The starting design was an antibody Fv directed at a TF-B3 domain-containing protein from Eucalyptus grandis, of which the target sequence may be a single domain.

Target: MDEERARRVKSSEGANVVVWDADTRSEHRLVFAYWGLSGSYVLKGCWTKEFVQRRGLAEGDEIGIHWDPIVSKFDFSFLHKAN

Starting design: VH: QVQLVQSGAEVKKPGSSVKVSCKASGGAFDFALLGWVRQAPGQGLEWVGSVLLPFGITNYARKFQGRVTITADKSSNIAYMELTSLRFEDTAVYYCARSGLFSRDTGHLKITRAIDVWGQGTTVTVSS VL: QSALTQPPSASGSPGQSVTISCTGTYNDIGRYNSVSWYQQHAGKVPKLMIFEVSNRPSGVPDRFSGSKSGNTASLTVSGLQAEDEADYYCSSYAGGNNYDVFGGGTKLTVL

Folding the sequences together gives this model.
């Protein structure tokens, strides 16, 4: 992690990131960015295609996401299905 | 299970500095904003600032700009808030606060701004 | 000083409903759906009751509901119970970027 990536997150383009799906052992390219319209931080790009549709995520499902600074990737995992 | 445990009470003199720590467990230091909210005796809640934990991006309320520094040590899972040039008006309970609830919105995953985990609070008393 | 206006107090009898308002400007309430509500019992830490205007976190009873109209957000507590007696704070992302604001708080008394 470096200050360049932090600066890119605040830029209009955001920072390109890799999200590792630990359950399927696959890499997915997304963008991590500041969303100025709501003051939020988002994972965007193909989030719907690469995770929601591919993994069948539904409202209320629990997922885990964390940043691994050693490999400079986010790690995604599915935790619990909603009732 | 996410928990935030803060350092103990501090008594400080005007003009000095205080550094409050917040240790996280259970994934609290992952994909989240880690913030600080204070509450003066008999008063309401007041937002101080936050740090985006993956990248160390900080934001501070305007009234604290120049006097506050929020940091996080990811290896130990400890965040810090340092407030300098203390005044009597800085007497308050300082809460460590995590905003880590996710919301799906318009094809992306969003960290909400809602504080879903609070530390127990650290009382800072400024007196001469 | 807060940017969001709440009534300083509200009251109701057990079983009744009470609505607490939170009024700001377009740039801190009307524009975004970022309003949260927190419950704080005396001597305790705050607890999240509502986020993003109307969503309840897991474990919050459905008698707590939130809404927004224009620049005013509302928390409604129905079926009042003695344990609902607490201070309630709204919060929102304030216009521009980089900070949140709280309302001044409402002391809810159950009569």
């Amino acid at each position: 992690m470096d200050e360049e990536r932090a600066r890119r997150v605040k830029s209009s383009e955001g920072a390109n990131v890799v999200v590792w799906d630990a359950d399927t052992r696959s890499e997915h390219r997304l963008v991590f960015a500041y969303w100025g319209l709501s003051g939020s931080y988002v994972l965007k790009g193909c989030w719907t295609k690469e995770f929601v549709q591919r993994r069948g995520l539904a409202e209320g499902d629990e997922i885990g996401i964390h940043w691994d600074p050693i490999v400079s990737k986010f790690d995604f995992s599915f935790l619990h299905k909603a009732n | 299970q996410v928990q935030l445990v803060q350092s103990g009470a501090e008594v400080k003199k005007p003009g000095s500095s205080v550094k409050v720590s917040c240790k996280a467990s259970g994934g609290a230091f992952d994909f989240a904003l880690l913030g600080w909210v204070r509450q003066a005796p008999g008063q309401g809640l007041e937002w101080v600032g936050s740090v985006l934990l993956p990248f160390g991006i900080t934001n501070y309320a305007r009234k604290f700009q120049g006097r506050v520094t929020i940091t996080a040590d990811k290896s130990s899972n400890i965040a810090y808030m340092e407030l300098t040039s203390l005044r009597f008006e800085d007497t308050a309970v300082y809460y460590c606060a995590r905003s880590g609830l996710f919301s799906r919105d318009t094809g992306h995953l969003k960290i909400t701004r809602a504080i879903d985990v609070w530390g127990q609070g650290t009382t800072v008393t400024v007196s001469s | 000083q807060s940017a969001l206006t709440q009534p300083p107090s509200a009251s109701g009898s057990p079983g009744q409903s009470v609505t607490i308002s939170c009024t700001g400007t377009y740039n801190d309430i009307g524009r975004y759906n970022s309003v949260s509500w927190y419950q704080q019992h005396a001597g305790k830490v705050p607890k999240l009751m509502i986020f993003e205007v109307s969503n309840r976190p897991s474990g919050v009873p459905d008698r707590f509901s939130g809404s927004k109209s224009g620049n005013t957000a509302s928390l409604t507590v129905s079926g009042l119970q003695a344990e609902d007696e607490a201070d309630y704070y709204c919060s929102s992302y304030a216009g521009g970027n980089n900070y949140d604001v709280f309302g001044g708080g409402t002391k809810l008394t159950v009569l």

All structures and effects on binding came from structure prediction, so they are plausible estimates at best and not measurements. Residues are numbered sequentially along each chain; binder residues are marked VH or VL, and unmarked residues belong to the target.

CDR-H3 lay along a target strand, with VH L109 and VH I111 making backbone hydrogen bonds to L43 and Y41, respectively. VH F31, VH P54 and VH F55 covered a hydrophobic surface that included F32, W67 and F74. VL Y32 and VL Y93 met the loop from L37 to G39. Each trial was made from, and compared with, the best design so far, called the parent.

## Trial 1

VH L109→F enlarged a leucine that rested against W47 and paired with the L43 backbone. The variant was a poorer predicted binder. It could not be placed reliably on the target, perhaps because the ring fitted less well than leucine.

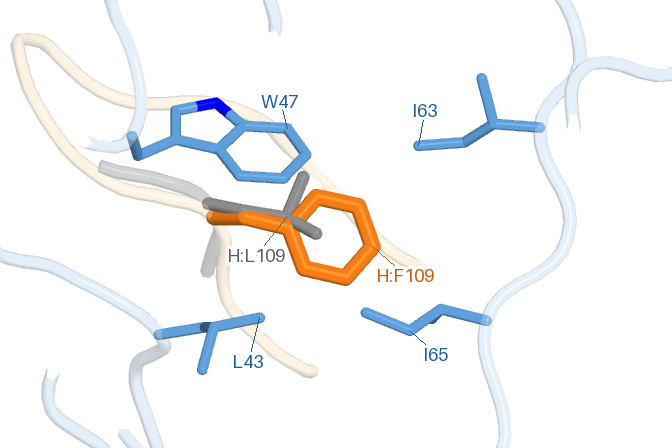
VH L109→F is shown beside L43, W47, I63 and I65, with the old side chain gray, the new one orange and target residues blue. Throughout, dashed lines are the polar contacts of just the one model drawn; a bond that most other predictions lack is treated as absent in the text.

## Trial 2

VH L33→N + VH L109→Y replaced leucines whose side chains touched Y41 and W47, respectively. This design was expected to be a much weaker binder, and its binding mode was uncertain. Both mutations added polarity at hydrophobic contacts, so either could have been responsible.

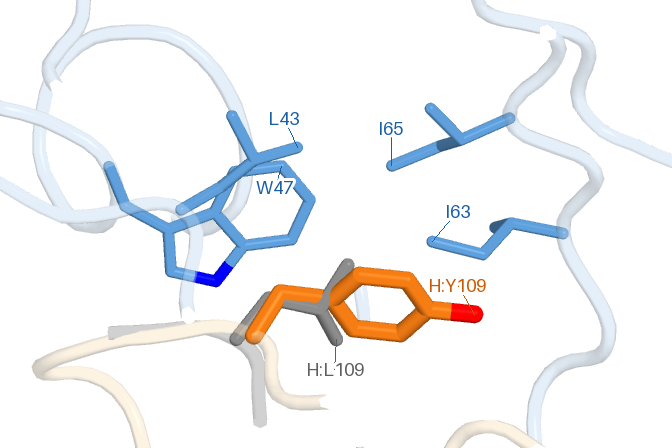
VH L109→Y is shown with L43, W47, I63 and I65.

## Trial 3

VH F31→M exchanged a ring lying against F32, L43, I65 and F74 for a flexible side chain. The result was a better predicted binder and became the parent. Methionine kept these contacts except L43 and added a backbone hydrogen bond with I65, while VH I111 reached F32. Its flexibility may have let the backbones approach more closely.

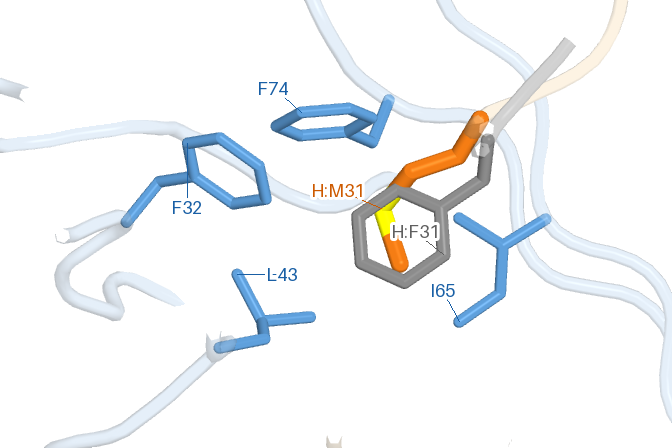
VH F31→M is shown among F32, L43, I65 and F74.

## Trial 4

VH L109→F was repeated in the new parent, where the leucine contacted L43, W47, I63 and I65. The variant was a far poorer predicted binder, with no dependable placement. These residues probably formed a pocket that leucine already filled well.

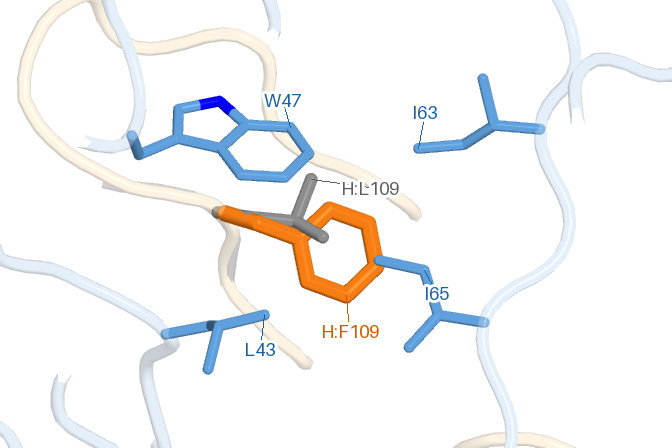
VH L109→F appears with L43, W47, I63 and I65.

## Trial 5

VH S99→D + VH L109→F changed the same pocket residue along with a serine that had no consistent target contact. A much weaker binder was expected, and the complex was not modelled with confidence. Phenylalanine alone had been harmful, leaving the effect of aspartate unknown.

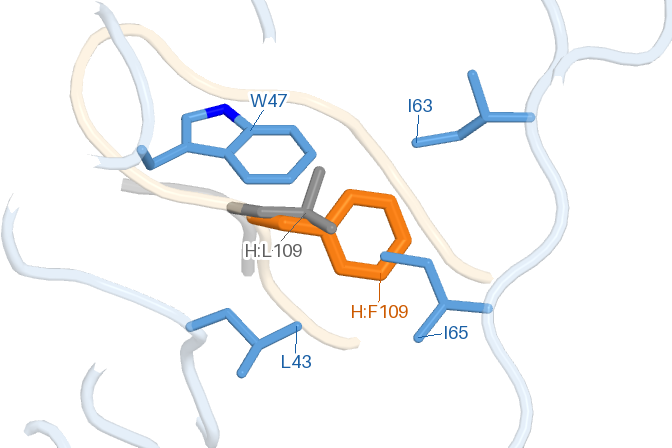
VH L109→F is drawn next to L43, W47, I63 and I65.

## Trial 6

VH D105→P + VH L109→F paired the pocket mutation with replacement of an aspartate that lacked a regular target partner. This was a far poorer predicted binder, without a reliable orientation. Proline may have constrained the loop, but phenylalanine could account for the result by itself.

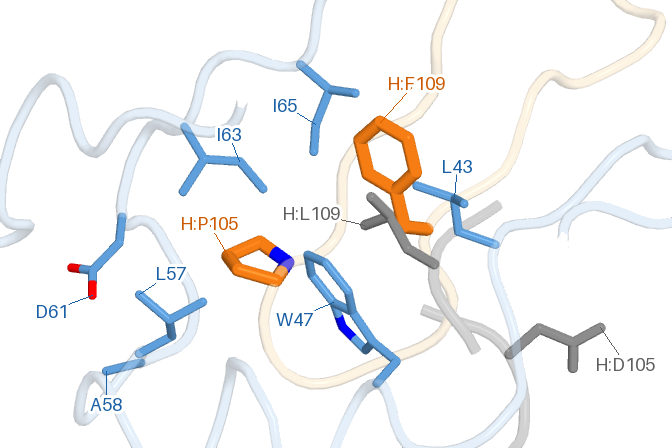
VH D105→P + VH L109→F is shown with L43, W47, L57, A58, D61, I63 and I65.

## Trial 7

VH P54→K + VH R104→W replaced a proline touching W67 and F74 and an arginine with no stable contact. The design was expected to be a stronger binder, and both mutations were carried forward.

Tryptophan lay against W47, V52, L57, A58, D61 and I63, and the Fv moved on the target. VH F102 gained F74, and VH D105 formed a backbone hydrogen bond to W47. VH M31 traded its packing and hydrogen bond with I65 for contact with W67, which VH F55 lost. Because lysine sat near the like-charged R5, the likelier source of the gain was tryptophan covering a largely hydrophobic patch, although this trial did not separate them.

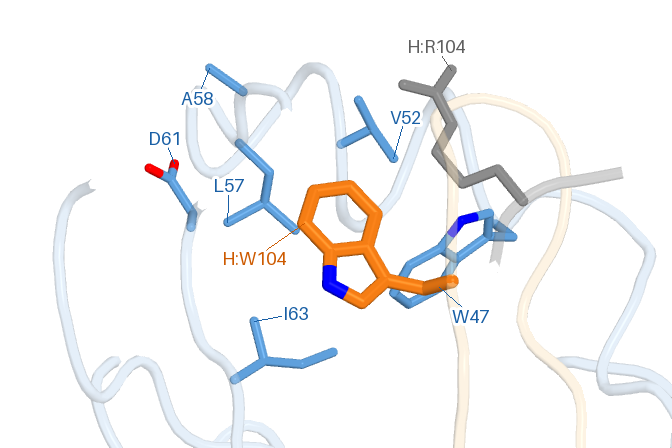
VH R104→W is shown with W47, V52, L57, A58, D61 and I63.

## Trial 8

VH K54→E + VH L109→R reversed the charge near R5 and replaced the leucine contacting L43, W47 and I65. The variant was a much poorer predicted binder and had no trustworthy placement. The cost of burying arginine probably outweighed any relief of repulsion, though neither mutation was tested alone.

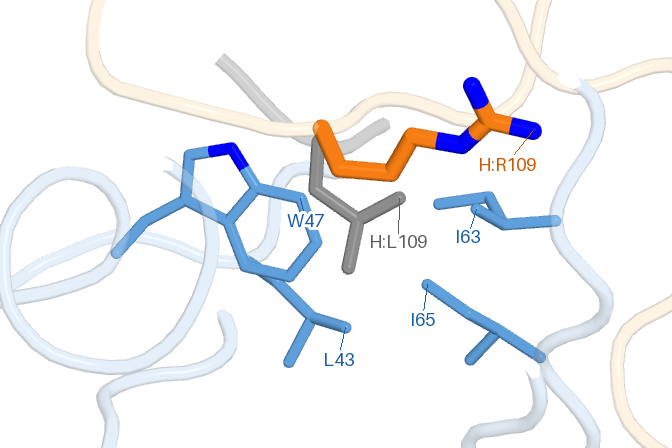
VH L109→R is drawn with L43, W47, I63 and I65.

## Trial 9

VH L52→Y + VL Y93→R altered a leucine touching F32 and Y41, and a tyrosine that hydrogen-bonded to Y34 and rested on S38 and G39. The design was expected to be a far weaker binder.

In the shifted complex, VH Y52 retained only Y41, and VL R93 touched S38 and bonded to its backbone. CDR-H3 gained contacts with V42, K44 and I63, but VH M31 lost W67, VH L33 lost Y41 and VH F55 lost R5. Reduced contact with the target's aromatic residues may explain the decline, which could not be assigned to either mutation.

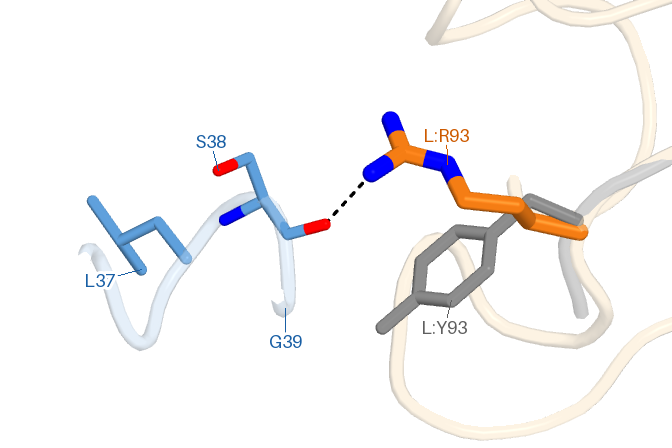
VL Y93→R is shown near L37, S38 and G39, with the parent superimposed on the new pose.

## Trial 10

VH W104→R removed the tryptophan from the patch around W47, V52 and L57 while retaining VH K54. The reversion was a far poorer predicted binder. Arginine reached only V52, and contacts gained elsewhere, with H66, F74 and Y41, came alongside other losses. This isolated the value of tryptophan, which presumably lay in its broad nonpolar face.

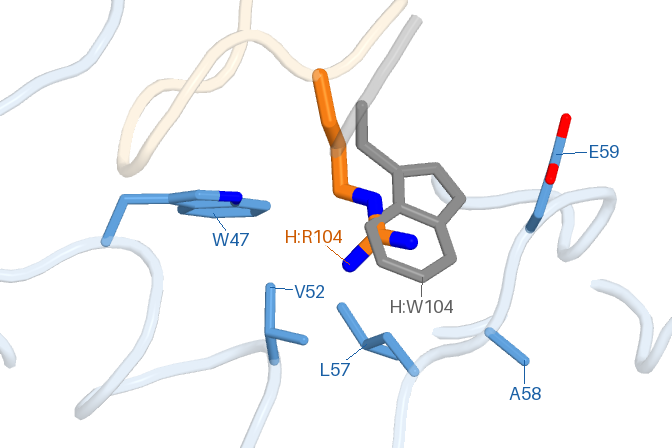
VH W104→R is shown with W47, V52, L57, A58 and E59, with the parent overlaid on the new pose.

## Trial 11

VH W104→I + VH R113→Y changed the tryptophan on that patch and an arginine hydrogen-bonded to the G39 backbone. A much weaker binder was expected, and no clear binding mode emerged. Isoleucine may have been too small for the patch, or tyrosine unable to replace the hydrogen bond.

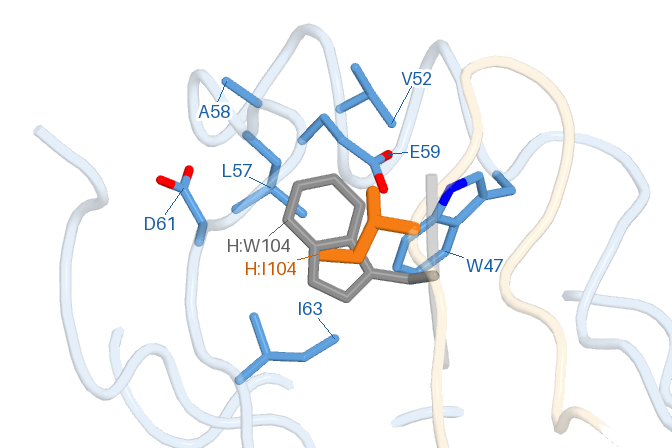
VH W104→I appears with W47, V52, L57, A58, E59, D61 and I63.

## Trial 12

VH L109→F was made in the parent carrying VH W104, where the leucine touched L43, W47 and I65. It gave a much poorer predicted binder. Here phenylalanine kept those contacts and the L43 backbone bond, and both it and VH F102 reached I63. However, VH F102 lost I65 and F74, and VH M31 lost W67. The ring's own contacts did not explain the result, but its bulk may have disturbed neighbouring packing.

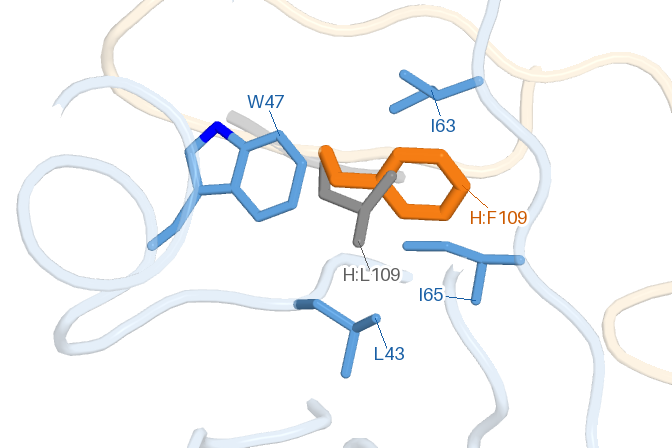
VH L109→F is shown among L43, W47, I63 and I65.

## Trial 13

VH L109→Q substituted a polar side chain of similar size for the leucine against L43, W47 and I65. The variant was expected to be a far weaker binder and could not be positioned with confidence. The pocket probably offered the amide too few hydrogen-bond partners to repay its removal from water.

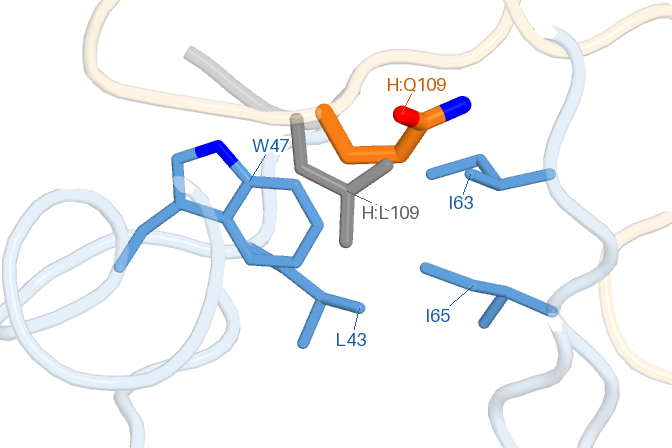
VH L109→Q is drawn beside L43, W47, I63 and I65.

## Trial 14

VL Y93→D replaced the tyrosine that bonded to Y34 and covered S38 and G39. This was a poorer predicted binder. Aspartate only grazed S38 and S40, although VH I57 gained contact with Y41. The short side chain apparently could neither reach Y34 nor cover the loop.

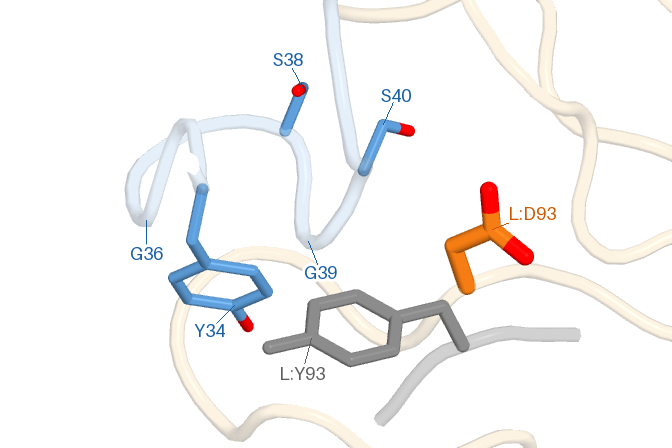
VL Y93→D is shown with Y34, G36, S38, G39 and S40.

## Trial 15

VH G107→Y added a ring at a glycine that made marginal contact with W47 and T48. The design was expected to be a stronger binder, and the mutation was kept.

Tyrosine likewise only brushed those residues, so direct contact did not explain the gain. The Fv shifted: VH L52 gained Y34 and S40, and VH L53 made a backbone hydrogen bond to Y41, while VH L33 left Y41 and VH F55 left R5 and A6. Replacing the flexible glycine may have favored a loop shape that seated CDR-H2 differently.

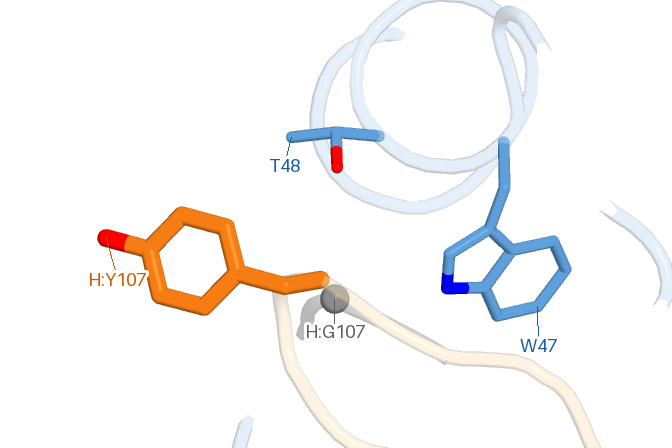
VH G107→Y is shown beside W47 and T48.

## The resulting design and the target's preferences

The best design carried VH F31→M + VH P54→K + VH R104→W + VH G107→Y. It was a far better predicted binder than the starting design, and its interface was modelled with confidence.

Final design: VH: QVQLVQSGAEVKKPGSSVKVSCKASGGAFDMALLGWVRQAPGQGLEWVGSVLLKFGITNYARKFQGRVTITADKSSNIAYMELTSLRFEDTAVYYCARSGLFSWDTYHLKITRAIDVWGQGTTVTVSS VL: QSALTQPPSASGSPGQSVTISCTGTYNDIGRYNSVSWYQQHAGKVPKLMIFEVSNRPSGVPDRFSGSKSGNTASLTVSGLQAEDEADYYCSSYAGGNNYDVFGGGTKLTVL

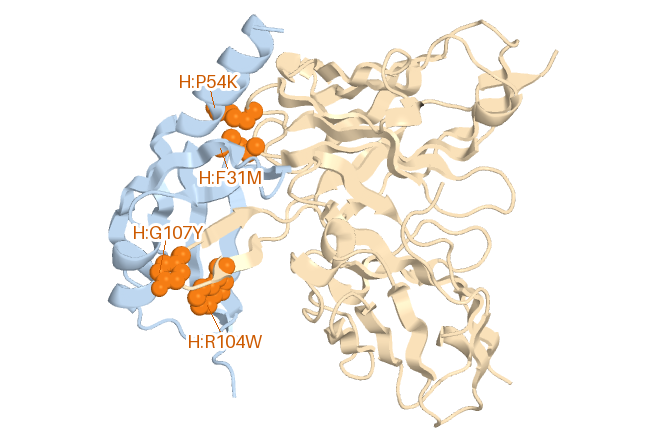
The whole final complex is shown with the target pale blue, the binder pale orange and side chains that differ from the start as orange spheres.

The predictions favored a CDR-H3 that paired with the backbone of Y41 and L43 and covered the adjacent hydrophobic surface. That called for leucine at VH 109, against L43 and W47, and tryptophan at VH 104, which spanned the patch around V52 and L57 and, in the final design, bonded to the D61 backbone.

Methionine was preferred to phenylalanine at VH 31, facing F32, W67 and F74. Tyrosine was preferred to glycine at VH 107, probably for an indirect reason, and to aspartate at VL 93, over S38 and G39. CDR-H2 covered F32, Y34 and Y41, and VH R113 bonded to the G39 backbone, but no single mutation tested these positions, including VH 54.

The predictions argued against aromatic or polar side chains at VH 109, against giving up the large ring at VH 104, and against a charged residue at VL 93, although arginine there was tested only in combination.